# Substitutions in a nanobody against the phosphocarrier protein HPr

The nanobody covered a patch of β-strands and an adjoining loop on the phosphocarrier protein HPr from Ktedonobacteria, a surface mixing charged, polar and hydrophobic side chains. All structures and binding outcomes here were predicted by computer, not measured.

Target sequence: MATSQEVIIQHEVGLHARPAALFAKRAAQYASAISIENMTKGSQPVNAKSMLRLLSASIQMNDQLRITAEGDDEQAAVKALCELIKQNFQETE

Starting nanobody: QGQLVESGGGLVQPGGSLRLSCADAGSISSAYLMGWYRQAPGKERELVARITSGGGTYYADFVKGRFTISRDNAKSTLYLQMNSLKPEDTAMYYCAKNVPVSIFEASEYWGQGTRVTVSA

A model of the two together, with the target as the first chain:
Amino acid sequence: MATSQEVIIQHEVGLHARPAALFAKRAAQYASAISIENMTKGSQPVNAKSMLRLLSASIQMNDQLRITAEGDDEQAAVKALCELIKQNFQETE
Amino acid sequence: QGQLVESGGGLVQPGGSLRLSCADAGSISSAYLMGWYRQAPGKERELVARITSGGGTYYADFVKGRFTISRDNAKSTLYLQMNSLKPEDTAMYYCAKNVPVSIFEASEYWGQGTRVTVSA
């Protein structure tokens, strides 16, 4: 089926600018279809691999998110994206 | 799949309490998101509170700690405990649930509402 996990984003700009670009880039590394939903604002799930769609979800600091992946690497995808959010987008480039 | 039916509304004095219930003849365990909304006469429907299947809760700013949302999957019921009620809380209160259709789409189901009137 699909794998889902909830996570709270704590980055002060939410999922905009550099955090949004990093998130979309990481999501694109997986073959699975990946969606993200802003459950705090109740928007529809959007394609997590599209920066334009991520920005449309209006994800702000402290919003509760639901990340869903469906595909052969769905569990790895959800784990990696939730961890990126939990680590506040801090990764070595 | 069942219908959402709200109950527990009524007339209450300012400062009073009410507990709203939303029963689902089906099962609310399939809903990843449920919520309470309200609509006062002449106003647009607005969010009051939401709860996720993982237990995360969200409240509109005007709630200011006065209301508590909870769910009981065994009873297939969503609750809204409303304390310290004010006249501006007077409205029709609706419950809603979101159920996945696909990875990029969810269906939203609504109840018919229960009336809450707060007046001296």
């Amino acid at each position: 089926m699909a794998t889902s996990q909830e996570v709270i984003i704590q980055h002060e700009v939410g999922l905009h600018a550099r955090p949004a670009a990093l998130f979309a880039k990481r999501a694109a590394q997986y073959a699975s279809a990946i969606s993200i939903e802003n459950m705090t604002k109740g928007s529809q799930p959007v394609n997590a691999k599209s920066m334009l769609r991520l920005l449309s979800a209006s994800i702000q600091m402290n919003d509760q998110l639901r990340i869903t992946a469906e595909g052969d690497d769905e569990q790895a995808a959800v784990k990696a994206l939730c961890e990126l959010i939990k680590q506040n987008f801090q990764e070595t480039e | 799949q069942g219908q959402l039916v709200e109950s527990g509304g009524g007339l209450v004095q300012p400062g009073g309490s009410l507990r709203l219930s939303c029963a689902d003849a089906g099962s609310i365990s399939s809903a990843y998101l449920m919520g309470w909304y309200r609509q006062a006469p002449g106003k647009e429907r607005e969010l009051v509170a939401r709860i996720t299947s993982g237990g995360g809760t969200y409240y509109a700013d005007f709630v200011k700690g006065r209301f508590t949302i909870s769910r009981d999957n065994a009873k297939s019921t969503l609750y809204l405990q409303m304390n310290s009620l004010k006249p501006e809380d007077t409205a029709m209160y609706y419950c809603a649930k979101n159920v996945p259709v696909s990875i990029f789409e969810a269906s939203e189901y609504w109840g018919q509402g229960t009336r809450v009137t707060v007046s001296a």

Numbering runs sequentially along each chain, without an antibody scheme. Each variant was built on, and compared with, the best design so far, and substitutions carried forward only where stated.

## R50Q/P100Y

The binder's Arg50, in CDR2, hydrogen-bonded to the backbone of target Thr40, while Pro100 in CDR3 grazed target Arg66. The variant scored far below the starting design. No reliable binding mode emerged, so a lost hydrogen bond and a reshaped CDR3 were both possible causes.

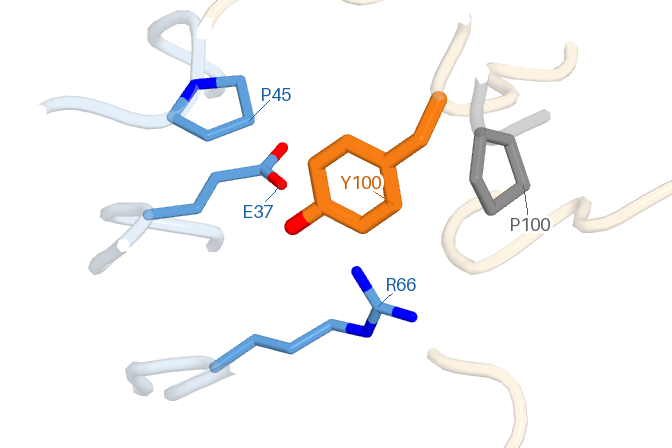
P100Y is overlaid on the earlier pose near target Glu37, Pro45 and Arg66, with the old side chain gray, the new orange and target residues blue. Dashes in these pictures mark polar contacts in a single prediction; some don't hold up in repeat predictions, and the text doesn't count them.

## T52S/G56M

In CDR2, Thr52 hydrogen-bonded to target Glu6 and lay against Met39, while Gly56 had no lasting contact. The pair was expected to enhance affinity and was kept. Ser52 preserved the bond, Met56 reached target Glu6, Ile8 and Gln64, and the backbone of binder Thr57 bonded to Gln64. Wider coverage of the strands may have helped.

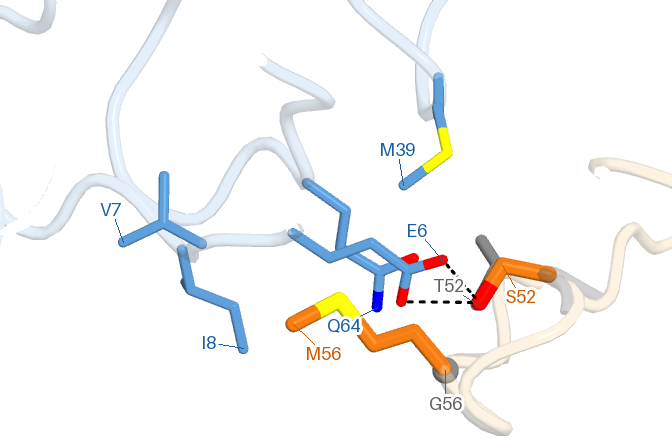
T52S/G56M is shown with target Glu6, Ile8, Met39 and Gln64.

## G54H

The backbone of Gly54 in CDR2 hydrogen-bonded to target Glu6. Histidine was computed to be unfavorable. It rested against Glu6 without that bond, suggesting that glycine allowed a backbone shape suited to the carboxylate.

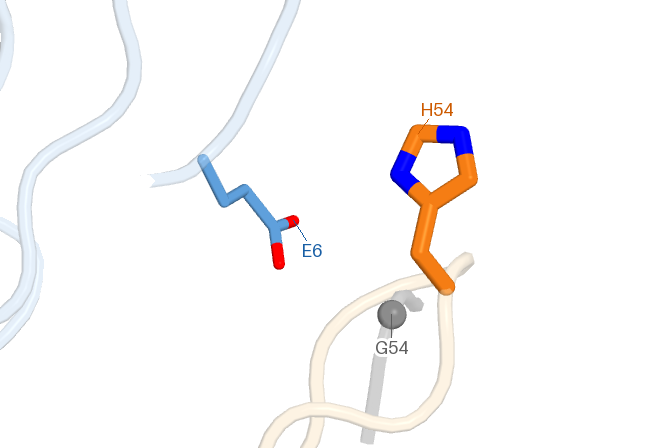
G54H appears beside target Glu6.

## N98R/I103V

In CDR3, Asn98 had no stable partner, while Ile103 lay against target Ala33, Ile34, Ser35, Thr68 and Ala69. This variant outperformed the best design so far in silico and replaced it. Arg98 formed a salt bridge with target Glu37 and hydrogen bonds to the backbone of Gly42 and Ser43, while Val103 traded target Ala69 for Glu70. The new polar bonds offered a plausible explanation, though the substitutions came together.

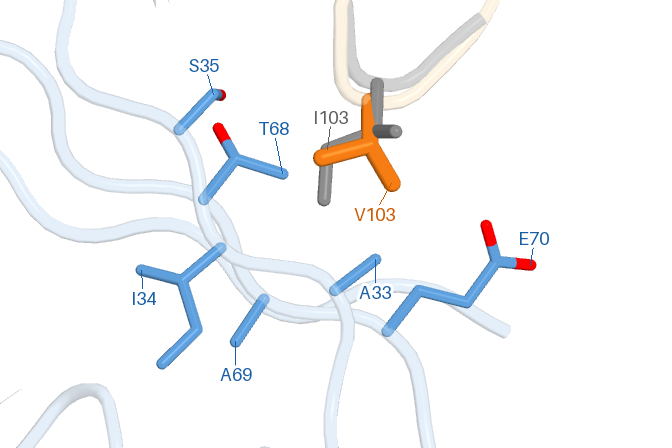
I103V is shown against target Ala33 to Ser35 and Thr68 to Glu70.

## S52T/M56G

This reversal replaced Ser52, which contacted target Glu6 and Met39, and Met56, which covered target Ile8 and Gln64. Predicted affinity was essentially unchanged. Thr52 kept both partners and Gly56 only brushed Gln64, but binder Ser53 gained a bond to Glu6. The earlier pair thus seemed dispensable in this background, though it stayed in the design.

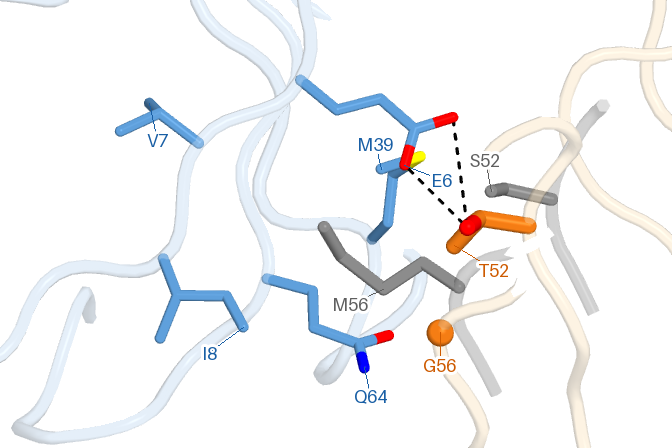
S52T/M56G appears with target Glu6, Ile8, Met39 and Gln64.

## G54D

Binder Gly54 still held target Glu6 through its backbone. Aspartate was expected to reduce affinity. That bond disappeared, as did the one from binder Arg50 to target Thr40, and Asp54 sat close to Glu6, where the two negative charges probably repelled.

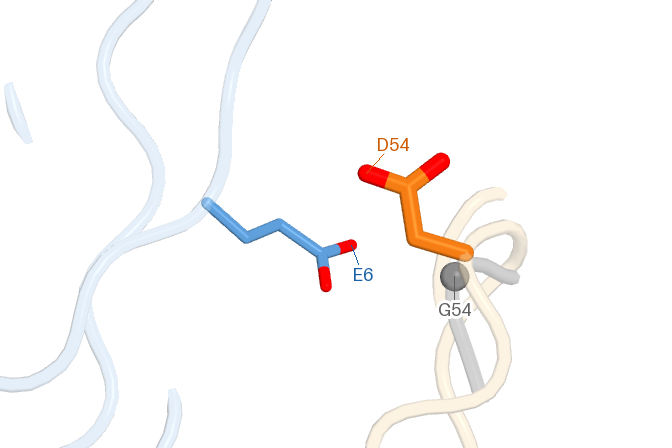
G54D is drawn next to target Glu6.

## Y32F

Tyr32 in CDR1 hydrogen-bonded to target Glu37 and leaned against both Glu37 and Arg66. The phenylalanine variant was expected to be a much weaker binder. Its ring kept both contacts but could not form the bond, pointing to the tyrosine hydroxyl as the important feature.

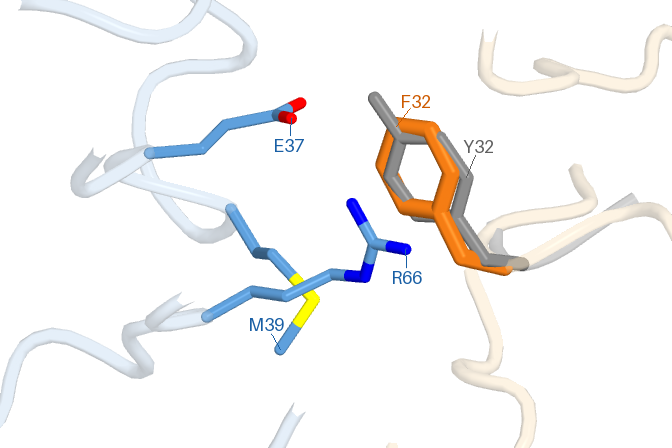
Y32F is shown with target Glu37, Met39 and Arg66.

## V103I

Binder Val103 touched target Ala33 to Ser35, Thr68 and Glu70. Restoring isoleucine scored about level with the best design so far. Ile103 covered nearly the same patch and kept the backbone bond to Ser35, implying that N98R had supplied the earlier gain.

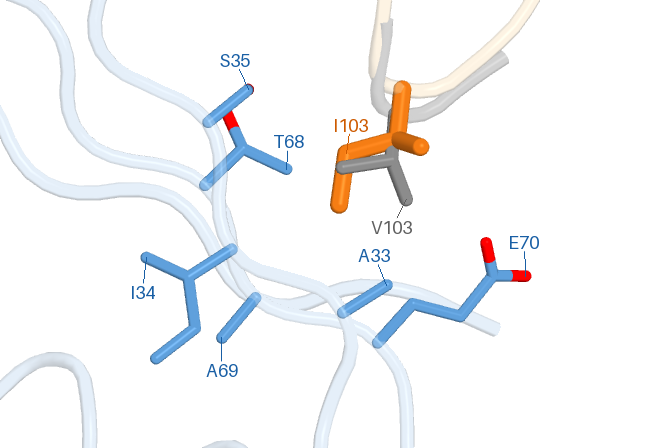
V103I appears against target Ala33 to Ser35 and Thr68 to Glu70.

## Y32R/G54H

Binder Tyr32 and Gly54 hydrogen-bonded to target Glu37 and Glu6, respectively. Replacing both was computed to be highly unfavorable. The nanobody could not be placed with confidence, perhaps because two anchors were disturbed at once.

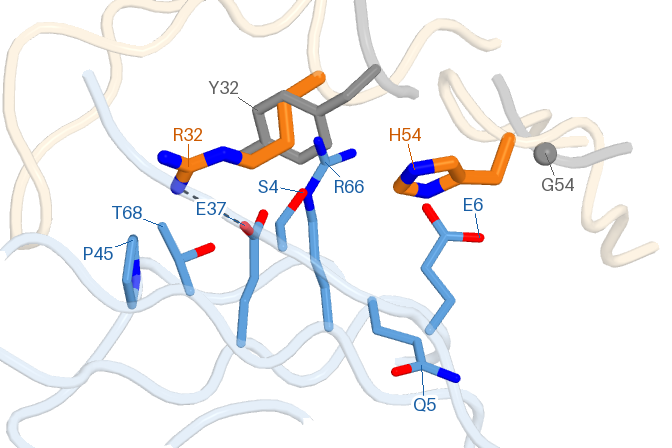
Y32R/G54H is shown near target Glu6, Glu37 and Arg66.

## M56G/R98N

Binder Met56 lay on target Ile8 and Gln64, while binder Arg98 linked Glu37 with the target loop. The variant underperformed by a wide margin in silico. Gly56 merely skimmed Gln64, and Asn98 held no steady contact. Since glycine had been tolerated in S52T/M56G, losing arginine was the likelier cause.

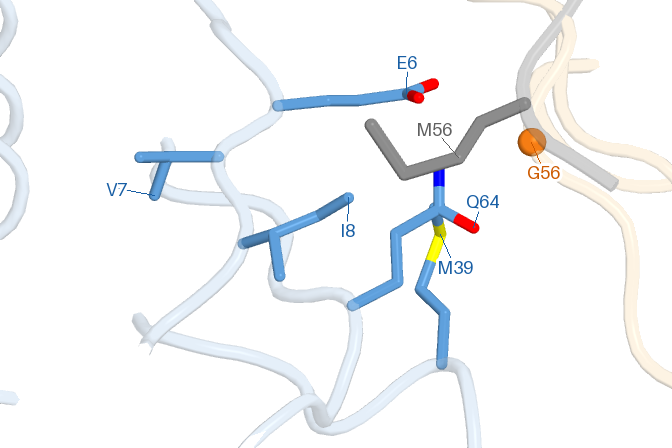
M56G is drawn with target Ile8, Gln64 and their neighbors.

## M56F/E105Y

Binder Met56 covered target Ile8 and Gln64, and Glu105 in CDR3 lightly touched target Gln44 and Pro45. The aromatic pair was computed to be neutral. Phe56 spread onto target Glu6 and Val7 as well, and Tyr105 settled against Gln44, but the added contact brought no evident benefit.

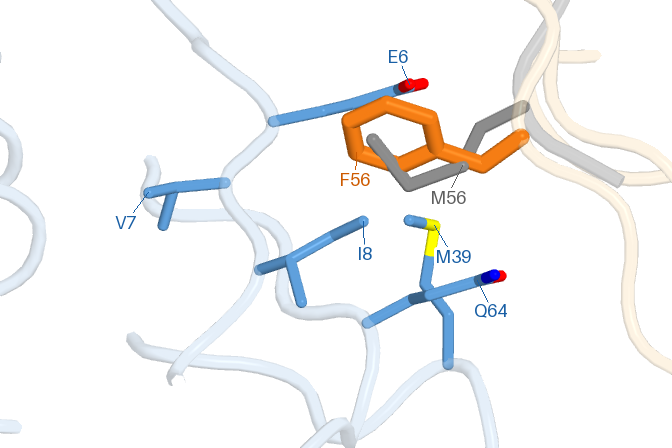
M56F appears with target Glu6, Val7, Ile8 and Gln64.

## M56S/V103Y

Binder Met56 rested on target Ile8 and Gln64, and binder Val103 on the strands around target Ser35. The variant scored far below the best design so far. It gave no trustworthy pose. As position 56 had accepted very different sizes, tyrosine's bulk at 103 was the more probable problem.

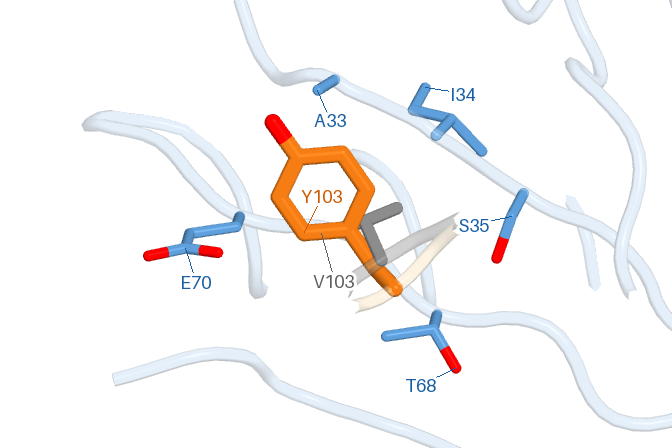
V103Y is shown with target Ala33 to Ser35, Thr68 and Glu70.

## E108D

Glu108 in CDR3 made no persistent contact with the target. Shortening it to aspartate was expected to enhance affinity, and the substitution was carried forward. Asp108 had no steady partner either, so the contacts did not explain the gain.

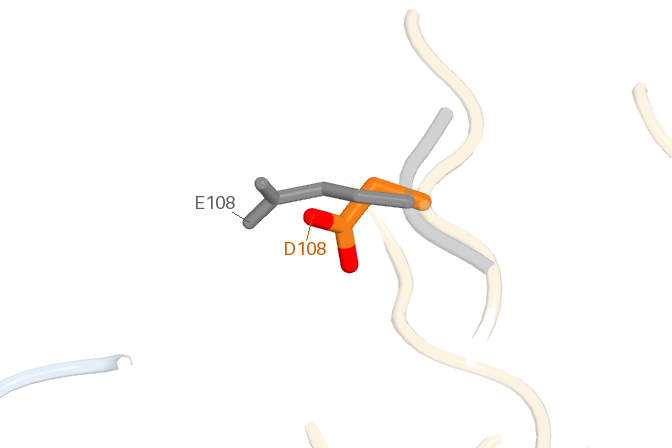
E108D is shown with no target residue close enough to draw.

## G54D/V103I

Binder Gly54 and Val103 made backbone hydrogen bonds to target Glu6 and Ser35, respectively. This variant was expected to be a weaker binder. Ile103 kept its bond, whereas Asp54 lost its own and brought negative charge beside Glu6. The earlier single substitutions pointed to G54D as the cause.

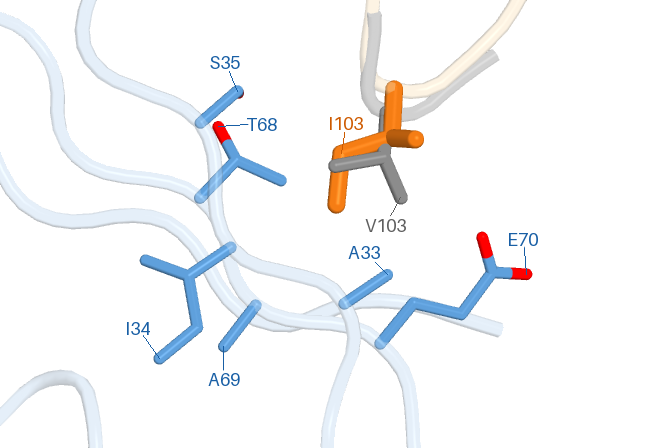
V103I is drawn beside target Ala33 to Ser35 and Thr68 to Glu70.

## R50D

Binder Arg50 hydrogen-bonded to the backbone of target Met39 and Thr40. Aspartate was expected to reduce affinity sharply. No dependable complex was predicted, plausibly because a short acidic side chain cannot replace arginine as a donor to backbone carbonyls.

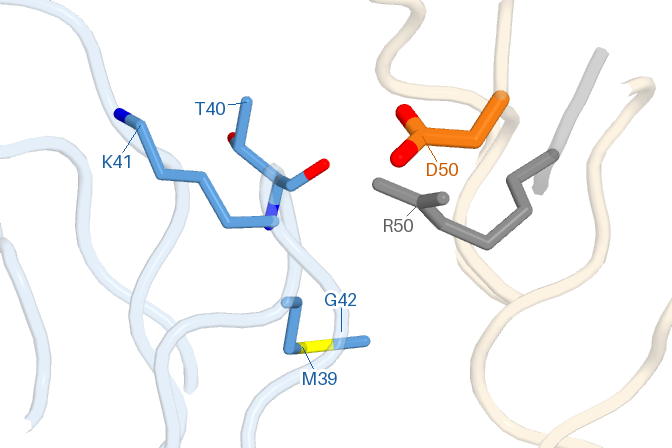
R50D appears near target Met39, Thr40, Lys41 and Gly42.

## S53G

Ser53 in CDR2 made only glancing contact with target Glu6. Glycine left predicted affinity about the same. Its backbone hydrogen-bonded to Glu6, a gain perhaps offset by greater loop flexibility.

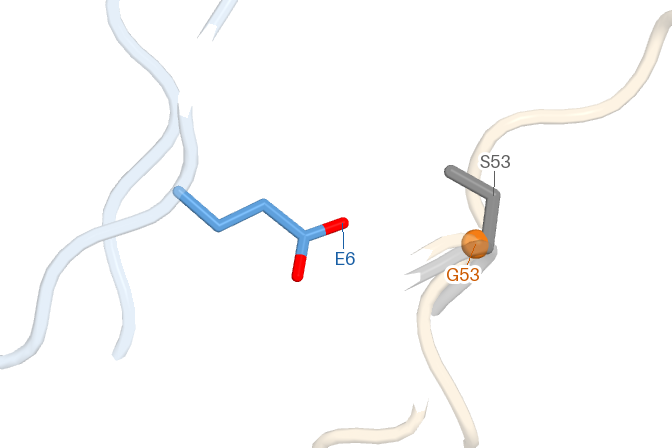
S53G is shown beside target Glu6.

## S52T/R98N

Binder Ser52 contacted target Glu6 and Met39, while binder Arg98 engaged target Glu37, Gly42 and Ser43. The variant greatly underperformed in silico. Its placement was too uncertain to read contacts, but threonine had been tolerated before, so suspicion again fell on losing Arg98.

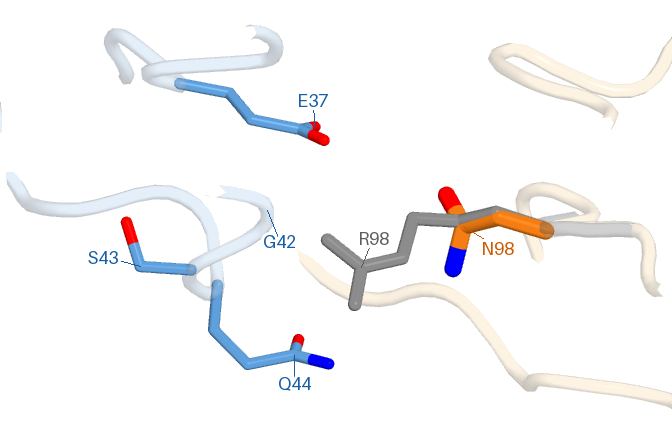
R98N is overlaid on the earlier pose near target Glu37, Gly42 and Ser43.

## Y32R/A106T

Binder Tyr32 contacted target Glu37 and Arg66, and Ala106 in CDR3 bonded through its backbone to target Gln44. The pair was computed to be strongly unfavorable. Thr106 added a bond to Gln44 and contact with target Pro45. Arg32 formed a salt bridge with Glu37 but lay close to Arg66, and repulsion between these arginines may have outweighed the new bonds.

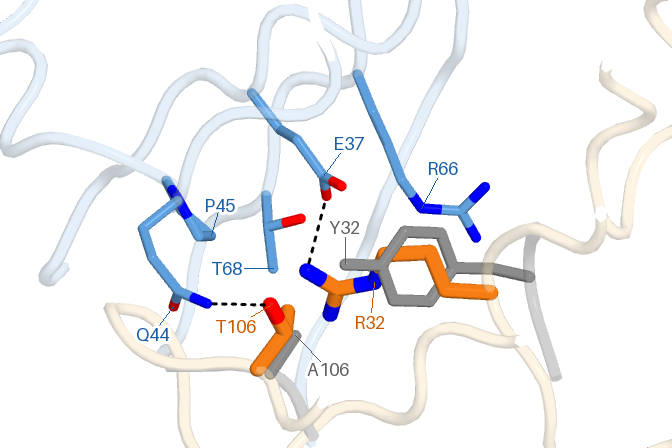
Y32R/A106T appears with target Glu37, Gln44, Pro45 and Arg66.

## The final design: T52S/G56M/N98R/I103V/E108D

The best design overall scored far above the starting nanobody, and its interface was predicted with moderate confidence.

Final sequence: QGQLVESGGGLVQPGGSLRLSCADAGSISSAYLMGWYRQAPGKERELVARISSGGMTYYADFVKGRFTISRDNAKSTLYLQMNSLKPEDTAMYYCAKRVPVSVFEASDYWGQGTRVTVSA

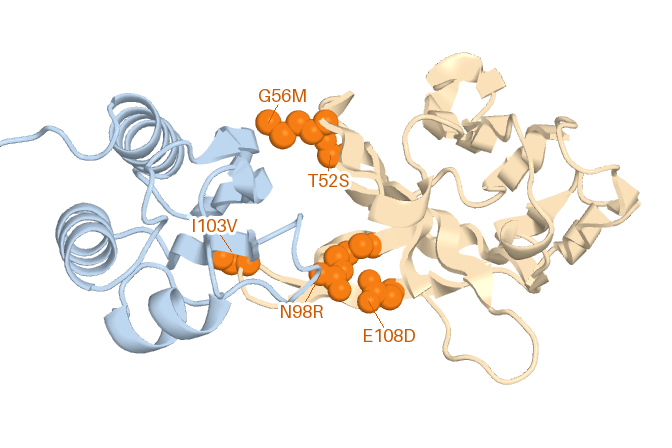
The final complex shows the target in pale blue and the binder in pale orange, with side chains that differ from the start as orange spheres.

## What this target wanted from a binder

The predictions favored specific polar partners for target Glu37, Glu6 and the loop backbone. On the binder, that meant tyrosine at 32 for its hydroxyl, arginine at 98 to reach both Glu37 and the loop, arginine at 50 for the Met39 and Thr40 backbone, and glycine at 54 to present its own backbone to Glu6.

Position 103 suited a branched aliphatic residue, either valine or isoleucine. Positions 52, 53 and 56 were more permissive, and aspartate was preferred at 108 for no visible reason. Binder Leu33, Tyr58 and Phe104 also contacted the target but were never varied.

The predictions argued against removing either arginine or the Tyr32 hydroxyl, placing histidine or aspartate at 54, and probably adding a bulky ring at 103 or a positive charge beside target Arg66. Extra contact alone did not reliably improve predicted affinity.